Sequence edits to a minibinder against a MalT-like TPR protein

The target is a MalT-like TPR region domain-containing protein from a Candidatus Rokubacteria bacterium. The binding site is a largely helical surface with an adjoining loop, met by two helices of a 90-residue minibinder.

Target sequence: MQPPRSGPFPYAPINRRPTITWPNGARLALWVIPNVETAHARHLLGDIESHPDRFDAESGEAHYRQALALAEPRGMRPLVAHCHLGLGKLYRRTGKREQAQEHLTTAATLYHEMDMRFWLEKAEVEMRYLS

Starting binder sequence: GSEDLRKALGEVLKENKEALEDAKDSSVSAKEFEAAFKAIVKIVIRAIAKYLENEEDVEALKKALKEAGVDISDEEVDKAIKEGKEEAAQ

Predicted complex (target, then binder):
Amino acid sequence: MQPPRSGPFPYAPINRRPTITWPNGARLALWVIPNVETAHARHLLGDIESHPDRFDAESGEAHYRQALALAEPRGMRPLVAHCHLGLGKLYRRTGKREQAQEHLTTAATLYHEMDMRFWLEKAEVEMRYLS
Amino acid sequence: GSEDLRKALGEVLKENKEALEDAKDSSVSAKEFEAAFKAIVKIVIRAIAKYLENEEDVEALKKALKEAGVDISDEEVDKAIKEGKEEAAQ
Repeated sequence: MQPPRSGPFPYAPINRRPTITWPNGARLALWVIPNVETAHARHLLGDIESHPDRFDAESGEAHYRQALALAEPRGMRPLVAHCHLGLGKLYRRTGKREQAQEHLTTAATLYHEMDMRFWLEKAEVEMRYLS
Repeated sequence: GSEDLRKALGEVLKENKEALEDAKDSSVSAKEFEAAFKAIVKIVIRAIAKYLENEEDVEALKKALKEAGVDISDEEVDKAIKEGKEEAAQ
């Protein structure tokens, strides 16, 4: 069952189901609620801190994990996959090959289940760099 | 430097905006999407405000936001920075 769509204003549907299966053809229901926005912001901060020109592995890892803590209970599966991809890339660059492999495999599994082929290819490229 | 900051922010913001836009439900209007992404960006700005040490850093942030196509005004950016710095001082 798809989450309800909000009307024009306000953006109101609140869904507290801890596991939500994304509907066919829909990869993200944008519900403007604080925890959803915060989860995406934490992931974005992880990406910023993991960028080669602004590398801070401890902060990047922490923000990805904060994003996971928010996203997983809310069933935000695309964001969960993106966080695992980010952690995998971060661990690869910091020499933590086993942790990198675990996270990249998790990301690839999720992307495959969601048929997110563009992102699946990105995860597979990163796993090839580990070999 | 400030050029490295602009480049990093611009690339990350653009990639994240595109990923979310590609994944959004088709019933979400462009206006609703832009408002949601702006809210996300404001949270990010408040979190990084304490690391913006000079006016060149602030200008780099504003340039990166414009290059990524974020629908946010300079006034909104300045307000978020001020709020973030006040939060960090407490």

In the starting complex, binder Leu9, Val12, Ile40, Ile43, Val44 and Ala47 cover a nonpolar strip formed by target Ala41, Leu44, Leu45 and Ile48. Target Glu37, His40, His43 and Asp47 border the strip, and the loop beyond it carries His51, Asp53 and Arg54. All structures and outcomes here come from computation, and none from experiment.

Each variant is compared with the parent, the best design up to that point, and its edits are carried forward only where stated. Edited positions always belong to the binder.

1. Leucine 9 is changed to arginine, glutamate 11 to aspartate and aspartate 25 to glutamate. Leu9 rests against target Ile48, Glu11 hydrogen-bonds to target His51, and Asp25 has no stable partner. The variant is predicted to bind far worse, and it cannot be placed reliably on the target. A charge on the nonpolar strip and a shorter reach toward His51 are both plausible causes.

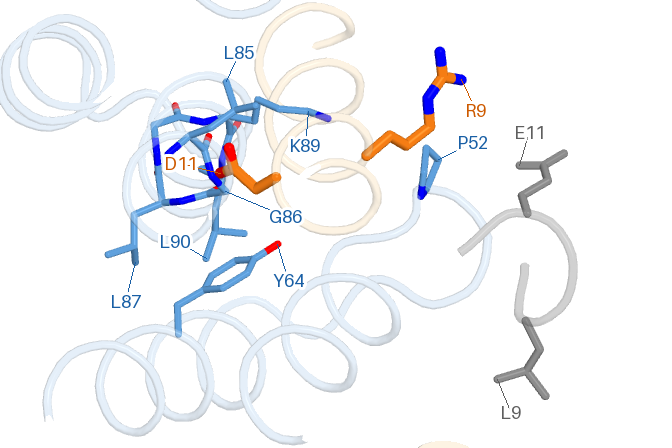
Leucine 9 to arginine and glutamate 11 to aspartate, overlaid on the parent's pose, with old side chains in gray, new ones in orange, and target Pro52, Tyr64 and Leu85 through Leu90 in blue. Here and below, any dashes link polar atoms that lie close in one sampled model; the text follows the consensus of the predictions, so the two can differ.

2. The edits are aspartate 4 to histidine, lysine 7 to glutamine and glutamate 32 to arginine. Asp4 lies near the like charge of target Asp53, which Lys7 grazes, while Glu32 makes no lasting contact. Predicted binding is essentially unchanged. The binder moves, with His4 brushing target Asp53, Arg32 brushing target Leu30 and Leu13 settling on target Leu44. Any relief of repulsion may be offset by losing the lysine near Asp53.

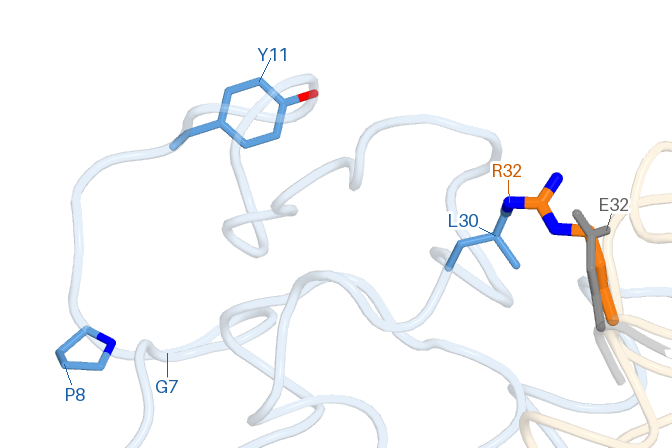
Glutamate 32 to arginine, with target Pro8, Tyr11 and Leu30.

3. Asparagine 16 is changed to tyrosine and alanine 23 to serine, both in the first helix. Asn16 hydrogen-bonds to target His43 and Asp47 and lies against Leu44, while Ala23 just reaches target Arg27. The variant comes out far behind in the prediction. In an altered pose, Tyr16 hydrogen-bonds to target His40 and His43 but not Asp47, and Ser23 bonds to the backbone of target Ile20. The bulky ring probably cannot reproduce the compact link that the amide makes between His43 and Asp47.

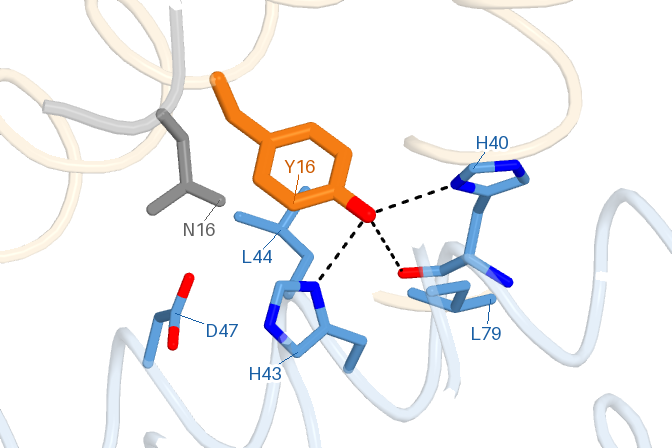
Asparagine 16 to tyrosine, with target His40, His43, Leu44 and Asp47.

4. In the second helix, glutamate 32 is changed to tryptophan and valine 44 to leucine. Glu32 has no regular partner, whereas Val44 sits among target Ala41, Leu44 and Leu45. The pair is predicted to diminish binding greatly. Trp32 finds no partner either, and the new leucine meets target Leu45 and Ile48, leaving Ala41 and Leu44. It may be too long for the space that valine fills.

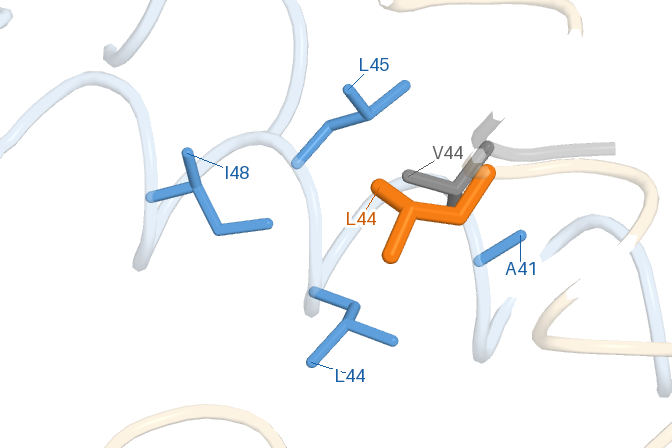
Valine 44 to leucine, with target Ala41, Leu44, Leu45 and Ile48.

5. This variant combines leucine 9 to phenylalanine, leucine 13 to arginine and isoleucine 43 to valine. Leu9 contacts target Ile48, Leu13 grazes target Leu44, and Ile43 lies over target Glu37 and Ala41. It is predicted to bind much worse, and no dependable arrangement of the complex emerges. Added bulk, a charge beside the strip or reduced packing could each be responsible.

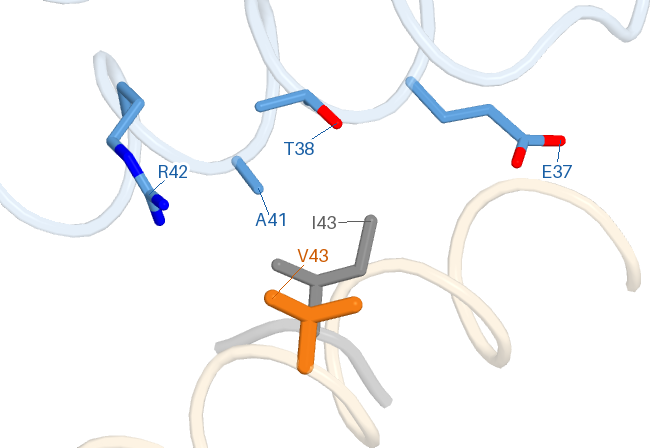
Isoleucine 43 to valine, overlaid on the parent's pose, with target Glu37, Thr38, Ala41 and Arg42.

6. Alanine 19 is changed to leucine and isoleucine 40 to tyrosine. Ala19 lightly contacts target Trp119, and Ile40 fits against target Glu37, His40 and Ala41. The prediction puts the variant far behind. Leu19 reaches target His82 and Trp119, while Tyr40 trades target Glu37 for Leu44 and hydrogen-bonds to the His40 backbone. The binder is displaced and its Ile43 loses target Ala41, suggesting that the larger side chains disturb the seating of the second helix.

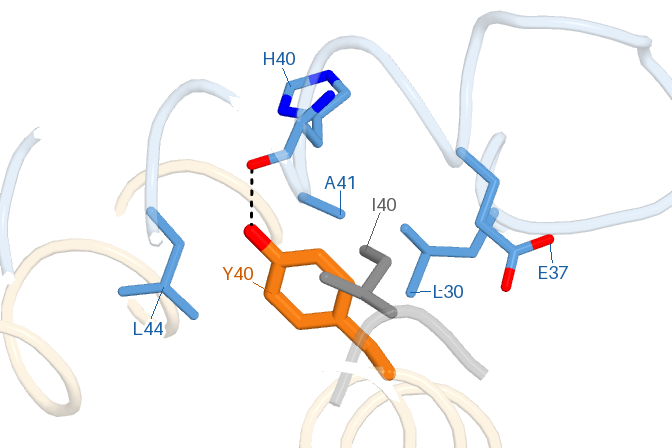
Isoleucine 40 to tyrosine, with target Glu37, His40, Ala41 and Leu44.

7. The edits are glutamate 11 to arginine, valine 44 to glycine and isoleucine 48 to leucine. Glu11 bonds to target His51, Val44 occupies the middle of the strip, and binder Ile48 skims target Leu45. Together they are predicted to diminish binding sharply. Only glancing contacts remain at the edited positions. The repositioned binder gains a salt bridge from Asp57 to target Arg54 but brings Glu15 near the like-charged target Asp47. Glycine likely leaves a cavity and loosens the helix, and the lost His51 bond may add to the cost.

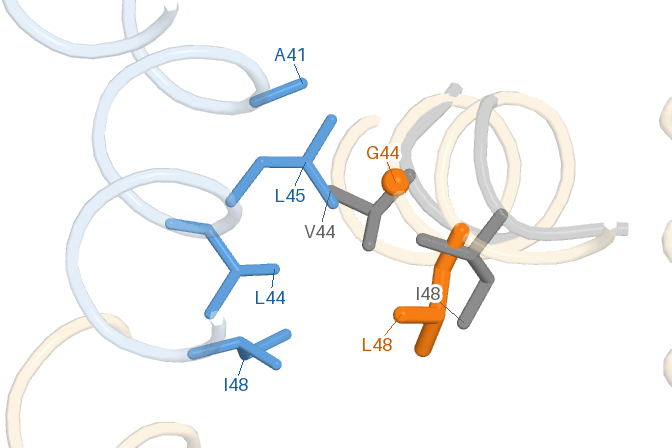
Valine 44 to glycine and isoleucine 48 to leucine, with target Ala41, Leu44, Leu45 and Ile48.

8. Aspartate 4 is changed to glutamine, alanine 36 to methionine and alanine 39 to serine. Asp4 is close to target Asp53, and both alanines meet target Glu37, Ala36 only marginally. The variant is predicted to bind better and becomes the parent, with all three edits. In the adjusted pose, Gln4 has no stable partner, Met36 lies against target Asn15, and Ser39 grazes target Glu37. Removing a repulsion and adding a flexible nonpolar side chain may both help, though their effects cannot be separated.

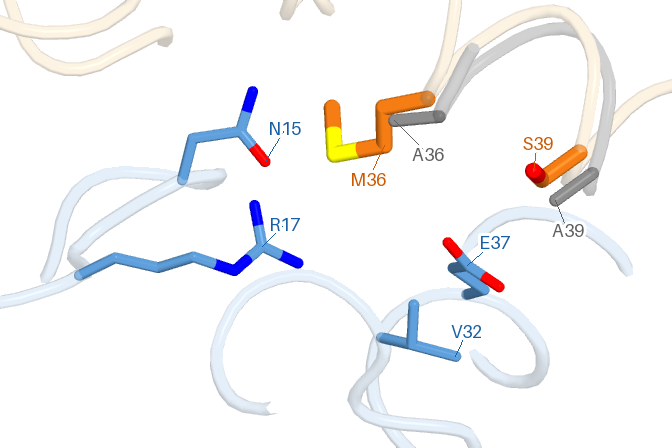
Alanine 36 to methionine and alanine 39 to serine, with target Asn15, Arg17, Val32 and Glu37.

9. This variant carries leucine 5 to valine, glutamate 32 to alanine and valine 44 to leucine. Leu5 brushes target Arg54, Glu32 is unengaged, and Val44 contacts target Ala41, Leu44 and Leu45. It comes out far behind in the prediction. The new leucine again gains target Ile48 at the expense of Ala41. Binder Ala47 leaves target Leu45, and the parent's salt bridge from Glu15 to target Lys122 breaks. Together with variant 4, this points to a poor fit for leucine, although neither tests it alone.

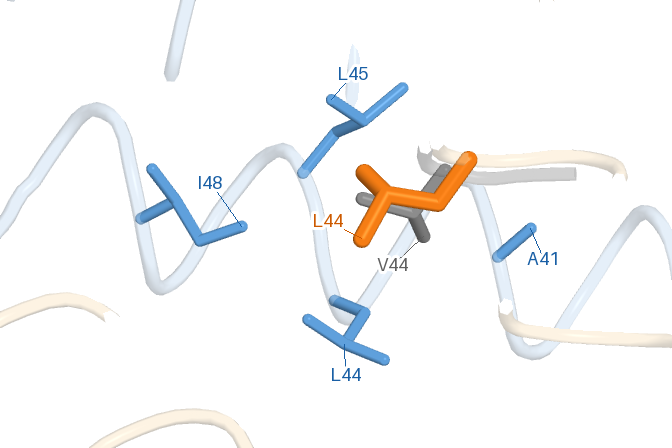
Valine 44 to leucine, with target Ala41, Leu44, Leu45 and Ile48.

10. Leucine 13 is changed to arginine, leucine 20 to isoleucine and lysine 24 to arginine. Leu20 rests on target His40, while Leu13 and Lys24 graze target Leu44 and Pro13, respectively. The variant is predicted to bind far worse, with no trustworthy placement on the target. It shares Arg13 with variant 5, so a charge beside target Leu44 is a reasonable suspect, though branching at position 20 may also matter.

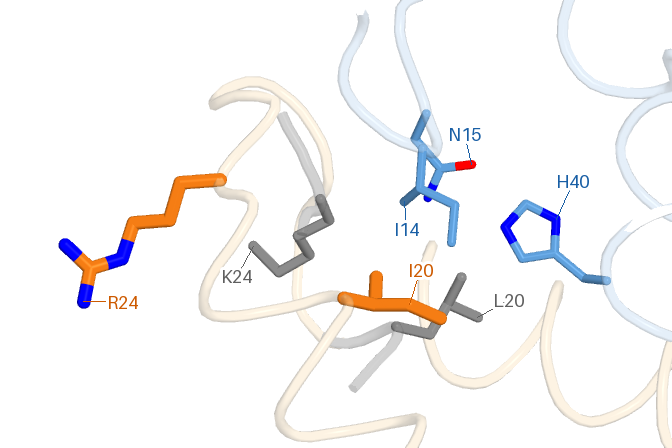
Leucine 20 to isoleucine and lysine 24 to arginine, overlaid on the parent's pose, with target Ile14, Asn15 and His40.

11. The edits are glutamate 11 to lysine and alanine 23 to valine. Glu11 hydrogen-bonds to target His51, and Ala23 sits against target Pro78. They are predicted to diminish binding. The binder reorients, leaving Lys11 without a partner and Val23 in faint contact with target Tyr11, and Glu15 loses its salt bridge to target Lys122. Lysine cannot accept a hydrogen bond from histidine as glutamate can, which may explain part of the loss.

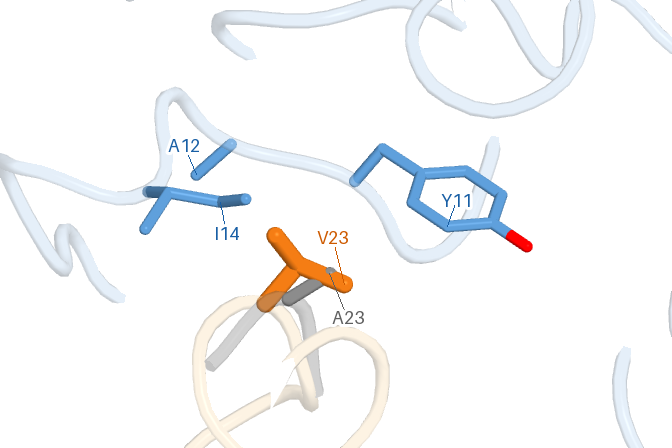
Alanine 23 to valine, with the parent overlaid on the variant's pose and target Tyr11, Ala12 and Ile14 drawn.

12. Leucine 20 is changed to asparagine, glutamate 32 to isoleucine and methionine 36 to threonine. Leu20 contacts target His40, Met36 contacts target Asn15, and Glu32 has no fixed partner. The variant comes out behind in the prediction. In the changed pose, Ile32 meets target Ile33 and Val36, Thr36 meets target Glu37, and binder Phe33 reaches target His40. However, Asn20 only skims that histidine, and binder Val12 loses target His51. The new contacts apparently do not repay the packing given up.

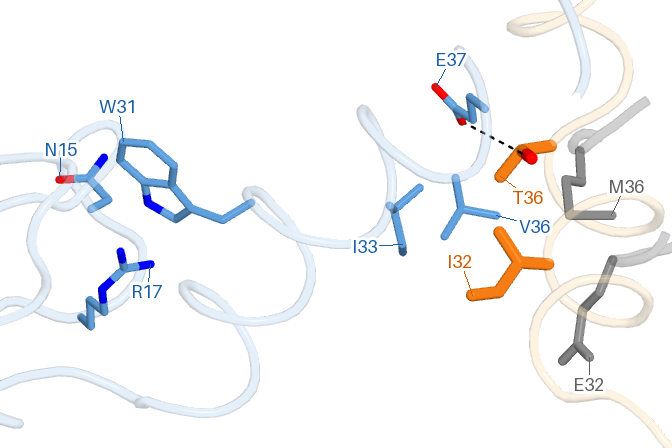
Methionine 36 to threonine and glutamate 32 to isoleucine, with target Asn15, Ile33, Val36 and Glu37.

13. This variant combines methionine 36 to histidine, isoleucine 40 to serine and isoleucine 48 to methionine. Met36 lies on target Asn15, Ile40 spans target Glu37, His40 and Ala41, and binder Ile48 grazes target Leu45. It is predicted to bind much worse. His36 moves onto target Trp31 and Val32, and Met48 is unengaged. Ser40 keeps target Ala41 and bonds to the Glu37 backbone but loses His40. A small polar group is probably a poor substitute for isoleucine's nonpolar surface.

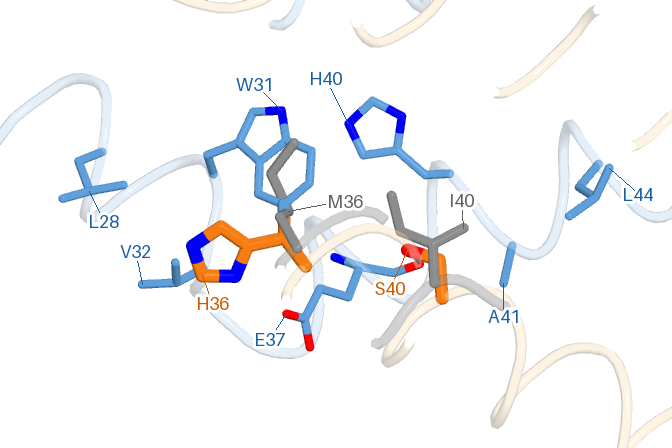
Isoleucine 40 to serine and methionine 36 to histidine, with target Trp31, Val32, Glu37, His40 and Ala41.

14. Alanine 19 is changed to serine and lysine 24 to glutamine. Ala19 lies against target Trp119, and Lys24, in a loop, brushes target Pro13. The variant comes out about level in the prediction. With some movement of the binder, Ser19 hydrogen-bonds to target His82 and Gln24 just reaches target Arg17. Exchanging a small nonpolar contact for a polar one appears to be an even trade.

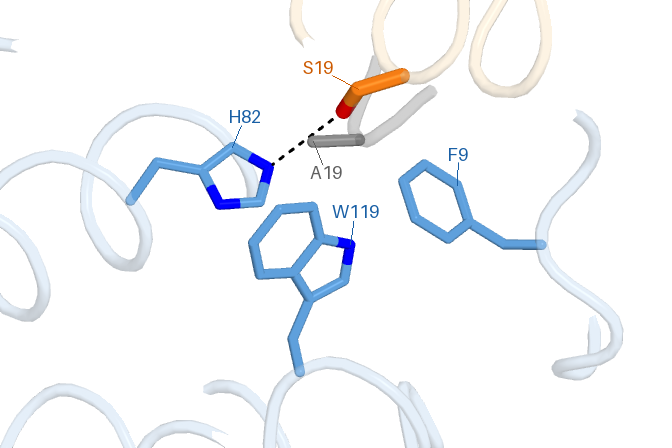
Alanine 19 to serine, with target Phe9, His82 and Trp119.

15. The edits are leucine 20 to glutamine, aspartate 25 to alanine and phenylalanine 33 to leucine. Leu20 contacts target His40, Asp25 contacts target Pro13, and Phe33 has no consistent target partner. They are predicted to diminish binding greatly. None of the new side chains holds a contact. The first helix gains packing at target His51 and Asp53, but Asn16 loses its bonds to target His43 and Asp47. Leu20 may help hold this helix in place, consistent with variants 10 and 12.

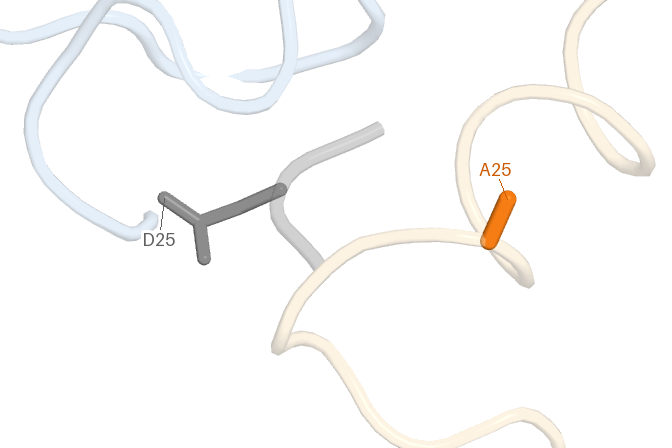
Aspartate 25 to alanine, with the parent overlaid on the variant's pose and no target residue near enough to draw.

16. Alanine 8 is changed to isoleucine and alanine 23 to threonine. Ala8 contacts target His51, and Ala23 contacts target Pro78. The pair is predicted to boost binding, and both edits pass into the new parent. Ile8 spreads across target His51, Asp53 and Arg54, while Thr23 keeps Pro78. As the binder resettles, Gln4 bonds to the backbone of target Asp53 and Leu13 meets target Leu44, although Val12 and Glu15 lose target His51 and Lys122, respectively. Fuller packing against the target loop is a likely reason, but a contribution from Thr23 cannot be excluded.

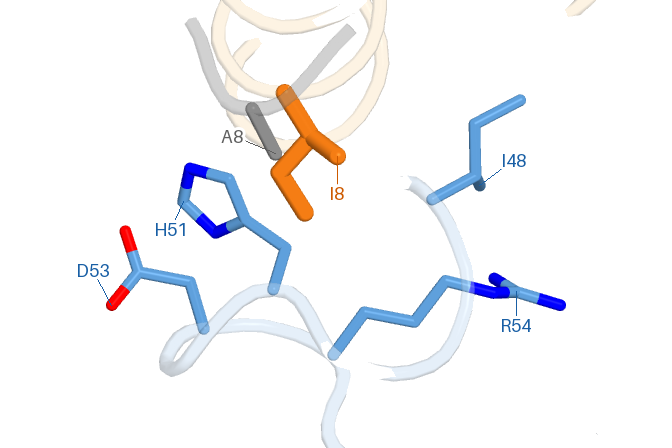
Alanine 8 to isoleucine, with target Ile48, His51, Asp53 and Arg54.

17. Glycine 1 is changed to serine and isoleucine 48 to alanine. Gly1 has no stable partner, and binder Ile48 only skims target Leu45. The variant is predicted to bind about as well as the parent. Neither new residue engages the target, suggesting that these positions contribute little to the interface.

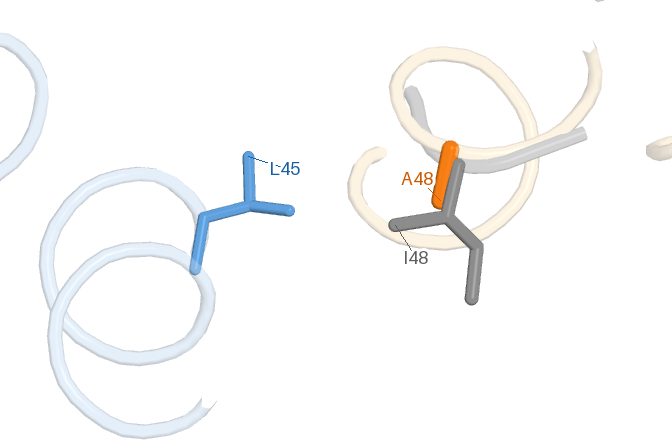
Isoleucine 48 to alanine, with target Leu45.

The best design overall is variant 16, which is predicted to bind far better than the start and has a confidently modelled interface. It carries aspartate 4 to glutamine, alanine 8 to isoleucine, alanine 23 to threonine, alanine 36 to methionine and alanine 39 to serine.

Final binder sequence: GSEQLRKILGEVLKENKEALEDTKDSSVSAKEFEAMFKSIVKIVIRAIAKYLENEEDVEALKKALKEAGVDISDEEVDKAIKEGKEEAAQ

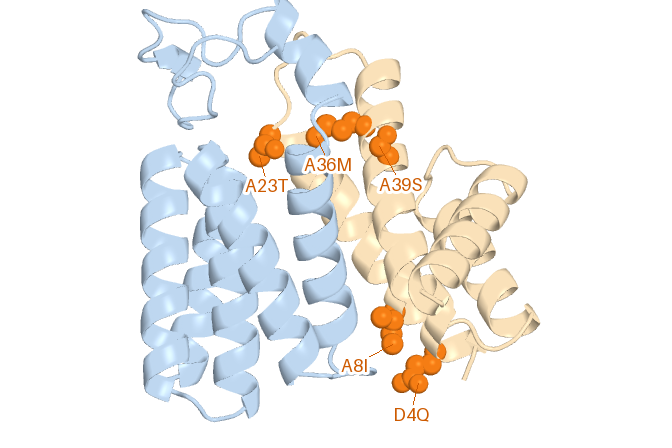
The final complex, with the target in pale blue, the binder in pale orange and side chains that differ from the start as orange spheres.

The predictions favor a binder that covers the target's nonpolar strip with closely fitted aliphatic side chains: Leu9, Val12 and Leu13 from the first helix, and Ile40, Ile43, Val44 and Ala47 from the second. Along the border, they favor a compact amide at position 16 for target His43 and Asp47, glutamate at 11 for target His51, and leucine at 20 for target His40. The predicted gains come from grouped edits at the periphery. These leave neutral Gln4 and branched Ile8 against the target loop, Thr23 on target Pro78, Met36 on target Trp31 and Ser39 on target Glu37.

The predictions disfavor arginine at binder positions 9 and 13, a positive charge at 11, tyrosine at 16, polar side chains at 20, and either larger or much smaller residues at 40 and 44. Each of these preferences is inferred from variants with several edits. Across the series, new contacts at the edges do not make up for disturbing the central packing and hydrogen bonds.